Nanobody mutations against an Xcc1710-like domain

The target is an Xcc1710-like domain-containing protein: MNIEPENTGASQTVTAVTDETITINGTGYTHSLIVMPDMLPVLWPIHSFDELTLPDLIELEQYKPDIIVLGTGRKTRFLRQEETFLLLEKGILIECMNNRAACGAYNLIVAEDRHALLALIMEEMEEIKQ

The starting nanobody and first reference, numbered sequentially rather than by an antibody scheme: EVQLVESGGGTVQPGGSLRLSCEVSGTGFYINGMGWDRQAPGKQRELVATIYVRGRTKYADSVKGRFAISRDKDKNTVYLEMNNLKPEDTAVYYCDVKSQYKDDGTDHDSWGQGTQVTVSS

Predicted complex (target, then binder):
Amino acid sequence: MNIEPENTGASQTVTAVTDETITINGTGYTHSLIVMPDMLPVLWPIHSFDELTLPDLIELEQYKPDIIVLGTGRKTRFLRQEETFLLLEKGILIECMNNRAACGAYNLIVAEDRHALLALIMEEMEEIKQ
Amino acid sequence: EVQLVESGGGTVQPGGSLRLSCEVSGTGFYINGMGWDRQAPGKQRELVATIYVRGRTKYADSVKGRFAISRDKDKNTVYLEMNNLKPEDTAVYYCDVKSQYKDDGTDHDSWGQGTQVTVSS
């Protein structure tokens, strides 16, 4: 019998991910999110990777994470090199990957007792009307 | 496929103004954002301005405060208001649409044929 207790119900982890929905502790979300183990998910008013700005990323430091895992949507995208250098000068570590990979990485980092912040972009799109 | 029709270019004196238009049409994809790139002779193409689905905007530092991007969603048209034009704004301006195919979500960027803007003293 495993005598080591598992901390369930207190830590926020990703329990499912699709292209349209991210599920955190059984609750589904369809908008961009900030996820950390010690608080409920927070709405992130970012609607596509291309609209993301350096100030938006610097603002995440308010949560004092050890590392930021940035979910860039369906496909992995990267920050410009000069943006990455500026963030690093401020001590802000960001790893960019698609949302599926980001959710997996976040769960692994949290399982290692590191203070990870998952910033997920759920892109808003529209159909062209004819 | 995305189809783009650009207009509004021309020649103006320094300090002048122009308004560029781009009408967007087509089927089989979603739009993430629309905007404008420019390319001056002998230089690399650069982003000028983008407007996203929810209305947030992004500008190159060189045009902030002088250019304004806007969108008429009913006409599928994006506009670039260019004010206080300078000789360094001389370039071909391309309408740029960022989209994803409905079938597989693959990113697809489209550009128009371009419209010339010339600012001469």

Every structure and every effect on binding here is a computational prediction, not a measurement.

Binder Asp107, in CDR3, forms a salt bridge with target Arg77. Would the D107Y mutant be expected to bind less well than the reference?

Result: Yes, it is predicted to bind less well. The mutant cannot be placed reliably on the target, but a neutral tyrosine presumably gives up the attraction to the arginine.

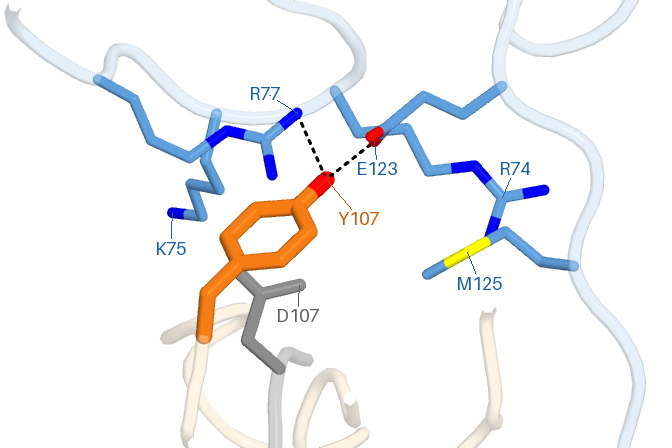
D107Y near target Arg74, Lys75 and Arg77, with the old side chain gray, the new one orange and target residues blue. Each close-up shows one of several predicted models, with close polar atoms joined by dashes; the text counts only contacts that most of the models share.

Binder Tyr52, in CDR2, rests against target Asp50 and Glu51. Does Y52D tend to improve or spoil binding?

Result: It is predicted to spoil it, and no clear binding geometry emerges. Aspartate removes the broad ring and would probably be repelled by the two target acids.

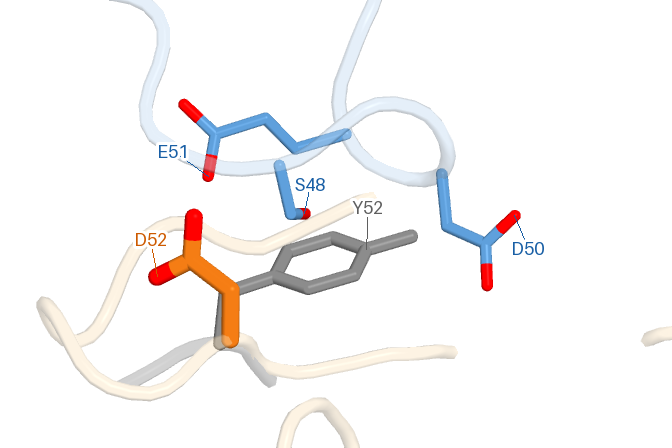
Y52D laid onto the reference pose, beside target Asp50 and Glu51.

Binder Val53 touches target Glu124, Met125 and Glu126. Binder Lys58 hydrogen-bonds to the backbone of target Asp50, a residue that binder Lys98 only grazes. Binder Gln100 hydrogen-bonds to target Glu123 and touches Met125. Would ordering V53R, K58R, K98H and Q100Y together give a better binder?

Result: No, a worse binder is predicted. Its contacts are uncertain, and the loss cannot be assigned to any one mutation.

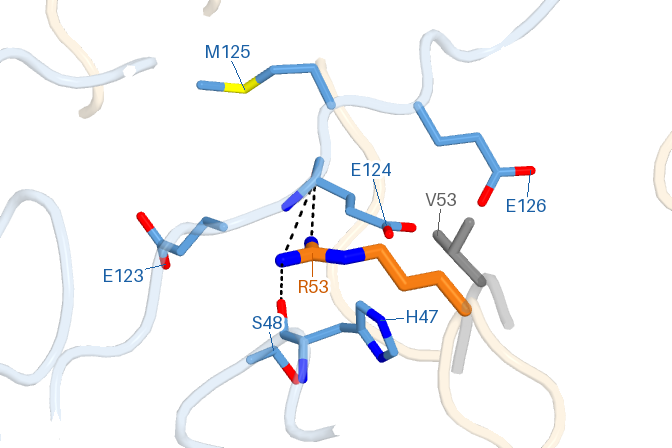
V53R with target Glu124, Met125 and Glu126.

Y52H puts a smaller ring where binder Tyr52 meets target Asp50 and Glu51. Is its effect on affinity positive, negative or null?

Result: Negative, as computed. There is no dependable structure to inspect, but the more polar histidine may cover this patch less well.

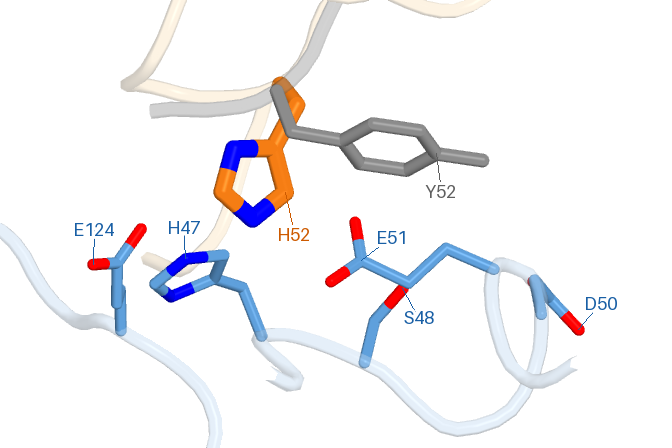
Y52H with target His47, Asp50 and Glu51.

Binder Gln100, in CDR3, hydrogen-bonds to target Glu123 and lies against Met125. If the Q100R mutant were made, would it lose grip on the target?

Result: No, its grip is predicted to tighten, and it becomes the reference. Arg100 forms a salt bridge with target Glu123 and touches Met125 and Arg74. The new charge pair seems to outweigh the nearby like charge of Arg74. Elsewhere, binder Lys98 gains a salt bridge to target Asp50, and the backbone of binder Gly105 hydrogen-bonds to target Arg74. Binder Arg56 trades its salt bridge with target Glu51 for a hydrogen bond to that residue's backbone.

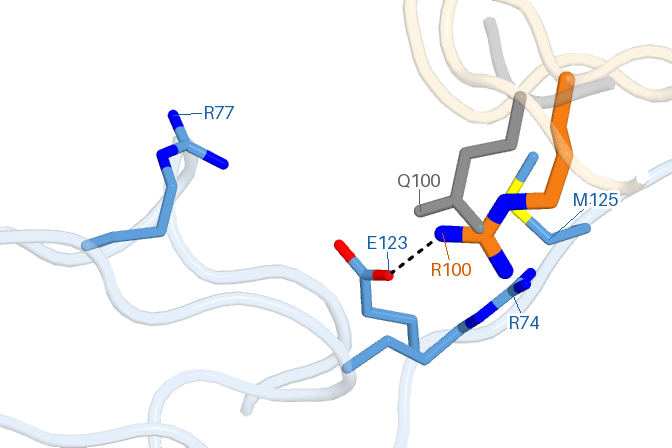
Q100R among target Arg74, Glu123 and Met125.

In this reference, binder Asp107 pairs with target Lys75. Would the D107S mutant be expected to bind less well?

Result: Yes, it is predicted to bind much less well, with no trustworthy placement. Both a large and a small neutral residue fare poorly here, which suggests that the negative charge matters.

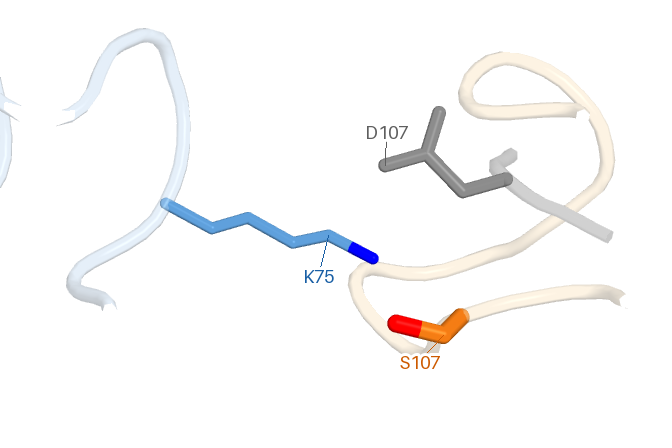
D107S laid onto the reference pose, near target Lys75.

Binder Lys98, in CDR3, lies against target Asp50 and forms a salt bridge with it. Does K98R tend to improve or spoil binding?

Result: It is predicted to spoil it badly, leaving the contacts unresolved. The charge is unchanged, so arginine's bulkier tip may be hard to accommodate.

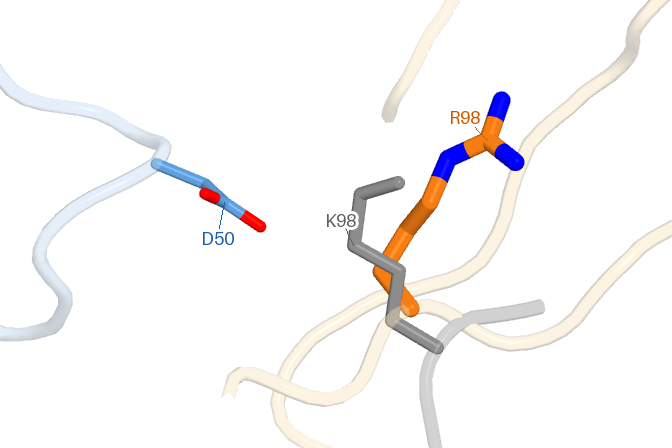
K98R beside target Asp50.

K98Q replaces the same lysine, the partner of target Asp50, with a neutral amide. Would ordering it give a better binder than the reference?

Result: No, a roughly equivalent binder is predicted, and Lys98 stays. Gln98 only brushes target Asp50, so the salt bridge appears dispensable.

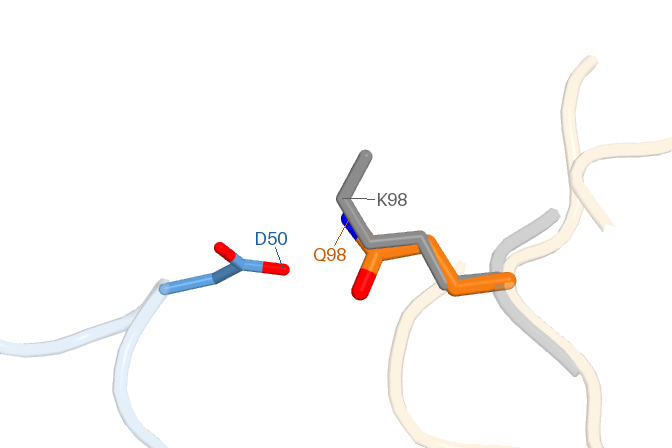
K98Q beside target Asp50.

Binder Tyr52 now hydrogen-bonds to the backbone of target Asp50, besides touching Asp50 and Glu51. With binder Arg100 present, is the effect of Y52H on affinity positive, negative or null?

Result: Strongly negative in the prediction, again without a settled pose. Histidine falls short in both backgrounds, perhaps because this site needs a larger, less polar ring.

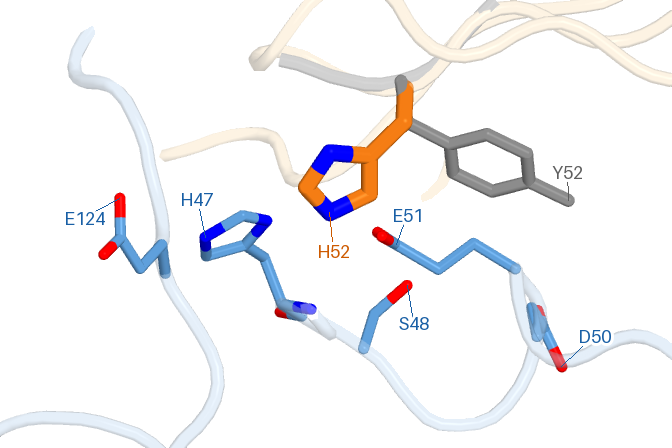
Y52H laid onto the reference pose, by target Asp50 and Glu51.

Binder Ile31, in CDR1, shares a backbone hydrogen bond with target Glu126 and touches it and Ile128. Binder Arg54 meets target His47 and pairs with Glu124, while binder Arg56 holds target Glu51 and pairs with Asp56. The backbone of binder Gly105 bonds to target Arg74. Would a mutant with I31R, R54T, R56V and G105L lose grip?

Result: Yes, its modelled grip loosens greatly, and its position is uncertain. Removing two positive charges from an acidic site is a plausible cause, though no mutation is isolated.

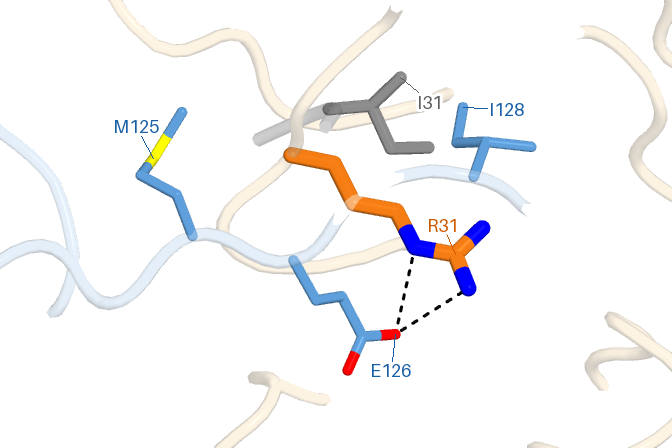
I31R with target Met125, Glu126 and Ile128.

The backbone of binder Gly26 bonds to target Gln130, and binder Val53 touches target Glu124 and Glu126. Binder Lys58 bonds to the target backbone at Asp50 and Leu52, and binder Asp107 pairs with target Lys75. Would a mutant combining G26N, V53A, K58E and D107S be expected to bind less well?

Result: Yes, it is predicted to bind far less well, and no reliable complex emerges. D107S alone is already very costly, so the other three cannot be judged.

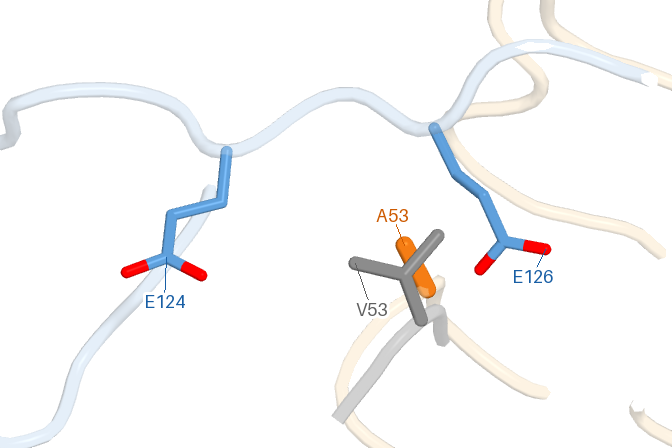
V53A laid onto the reference pose, near target Glu124 and Glu126.

Binder Ile31 bonds backbone to backbone with target Glu126 and leans on it and Ile128. Does I31L tend to improve or spoil binding?

Result: It seems to do neither in the prediction, so Ile31 stays. Leucine keeps the backbone bond and the contact with target Ile128, which may be what counts. Binder Thr27 loses contact with target Gln130, and binder Lys98 loses its salt bridge, at little apparent cost.

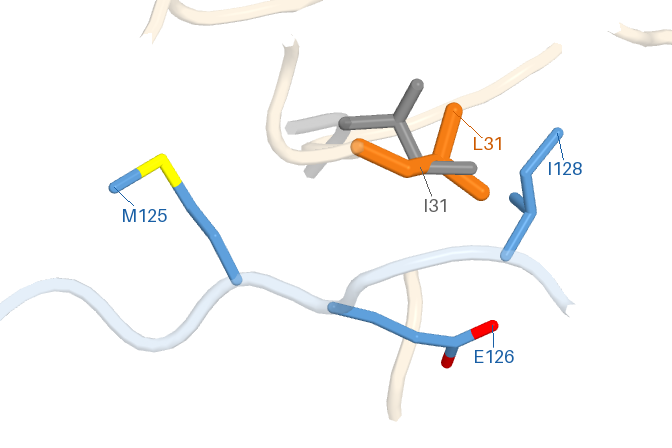
I31L with target Glu126 and Ile128.

Binder Phe29 touches target Ile128, and binder Asn32 touches target Met125. Binder Tyr52 bonds to the backbone of target Asp50, and binder Arg100 pairs with target Glu123. Would ordering F29N, N32S, Y52F and R100Q together give a better binder?

Result: No, a comparable binder is predicted, and the reference stands. Ser32 still touches target Met125, Phe52 keeps the ring contacts without the hydrogen bond, and Gln100 loses the salt bridge. New backbone-to-backbone bonds join binder Asn29 to target Ile128, and binder Gly26 and Thr27 to target Gln130. These may offset the loss of the arginine.

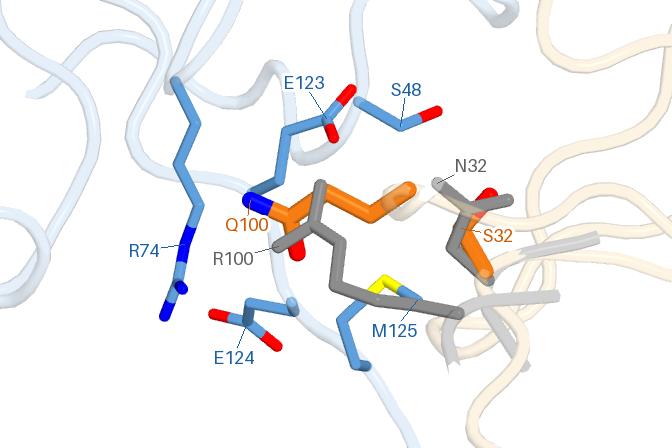
R100Q and N32S near target Arg74, Glu123 and Met125, with the reference laid onto the mutant's pose.

Binder Arg54, in CDR2, rests on target His47 and forms a salt bridge with Glu124. Is the effect of R54K on affinity positive, negative or null?

Result: The computed effect is strongly negative. Lys54 touches target Glu124 but loses the salt bridge and the His47 contact, and the contacts of binder Tyr52 and Arg56 shift. Arginine's reach and flat guanidinium group probably supply something that charge alone does not.

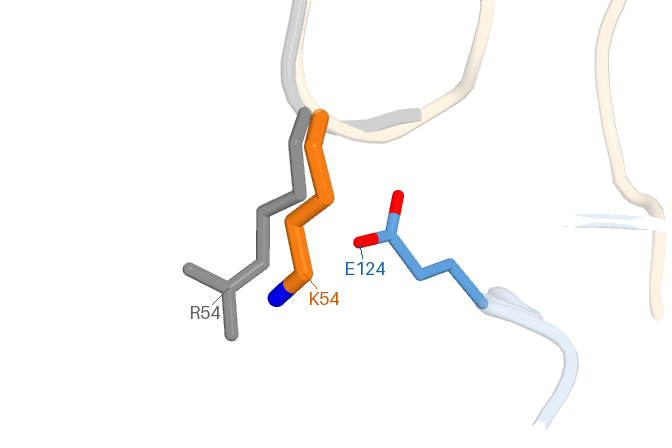
R54K near target Glu124, with the reference laid onto the mutant's pose.

Binder Val53, in CDR2, sits against target Glu124 and Glu126. If the V53I mutant were made, would it lose grip?

Result: No, its grip is expected to tighten, and it becomes the reference. Ile53 keeps both contacts and also reaches target Met125. The extra carbon likely fills a little space beside that hydrophobic residue.

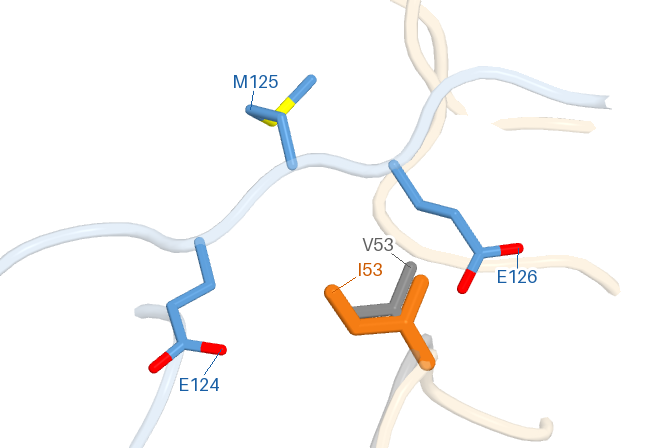
V53I with target Glu124, Met125 and Glu126.

In CDR1, binder Tyr30 lies along target Met125, Glu126 and Glu127, and binder Asn32 touches target Met125. Binder Tyr52 rests on target Asp50 and Glu51, while binder His108 has no consistent target contact. Would a mutant with Y30K, N32S, Y52F and H108S be expected to bind less well?

Result: No, it is predicted to bind better, and all four mutations enter the reference. Lys30, Ser32 and Phe52 touch the same target residues as their predecessors, and Ser108 still has no stable partner, so the contacts do not explain the gain. Lysine may suit the acidic surroundings, but no single mutation can be credited.

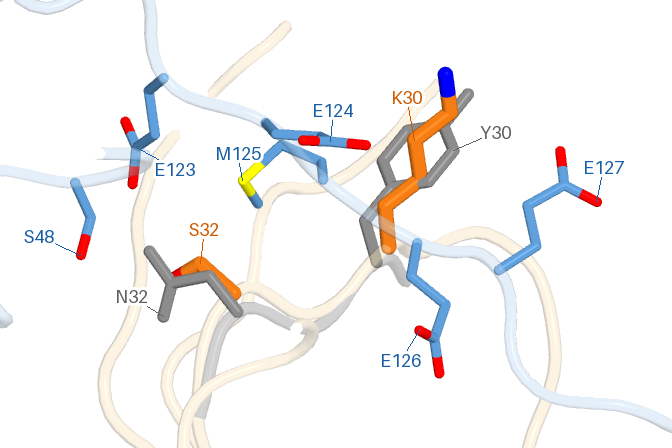
Y30K and N32S with target Met125, Glu126 and Glu127.

Binder Ile31 contacts target Glu126 and Ile128, and binder Lys58 bonds to the target backbone at Asp50 and Leu52. Binder Arg100 pairs with target Glu123, and binder Asp107 now pairs with target Arg74. Do I31V, K58H, R100F and D107E together tend to improve or spoil binding?

Result: They are predicted to spoil it severely. Val31 keeps its backbone bond, and His58 bonds to the backbone of target Glu51 instead. Phe100 touches only target Met125, Glu107 finds no lasting partner, and binder Lys102 loses its salt bridge to target Glu127. The lost charge pairs are a likely cause, though the blame cannot be divided.

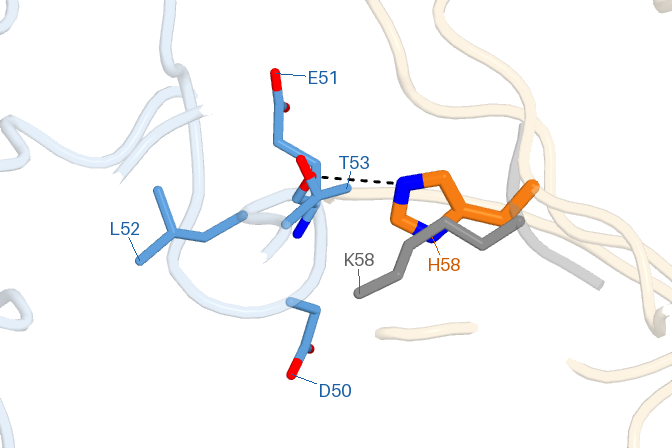
K58H with target Asp50, Glu51, Leu52 and Thr53.

The best design overall carries Y30K, N32S, Y52F, V53I, Q100R and H108S. It is predicted to bind far better than the starting nanobody, with moderate confidence in its modelled interface.

Its sequence is: EVQLVESGGGTVQPGGSLRLSCEVSGTGFKISGMGWDRQAPGKQRELVATIFIRGRTKYADSVKGRFAISRDKDKNTVYLEMNNLKPEDTAVYYCDVKSRYKDDGTDSDSWGQGTQVTVSS

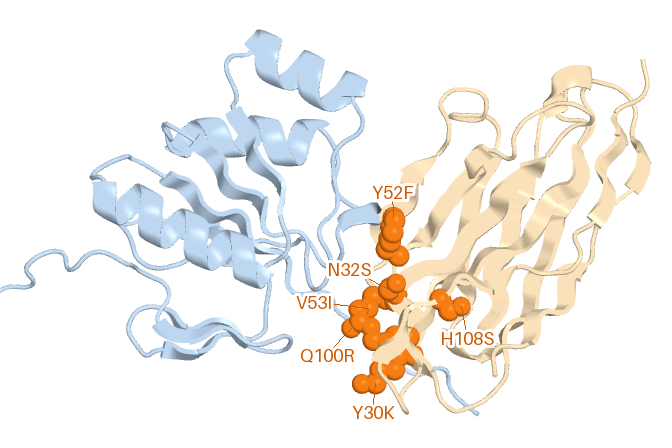
The final complex, with the target pale blue, the binder pale orange and the side chains that differ from the start as orange spheres.

What does this target want from a binder? The predictions favor positive side chains facing its two acidic patches, one around Asp50 and Glu51 and the other from Glu123 to Glu127. The clearest cases are binder Arg54 against target Glu124 and binder Arg100 against target Glu123. Binder Arg56, Lys58, Arg71, Lys73 and Lys102 also engage these patches, though none is tested alone. Binder position 107 favors aspartate, facing the target's basic Arg74, Lys75 and Arg77.

For packing, the predictions favor isoleucine over valine at binder position 53, beside target Met125, and tyrosine or phenylalanine at binder position 52. Isoleucine or leucine suits binder position 31, where the backbone pairs with target Glu126 and the residue meets target Ile128.

On the binder, they argue against aspartate or histidine at position 52, neutral replacements for Asp107, and treating lysine and arginine as interchangeable. R54K and K98R both preserve charge, yet both sharply weaken predicted binding.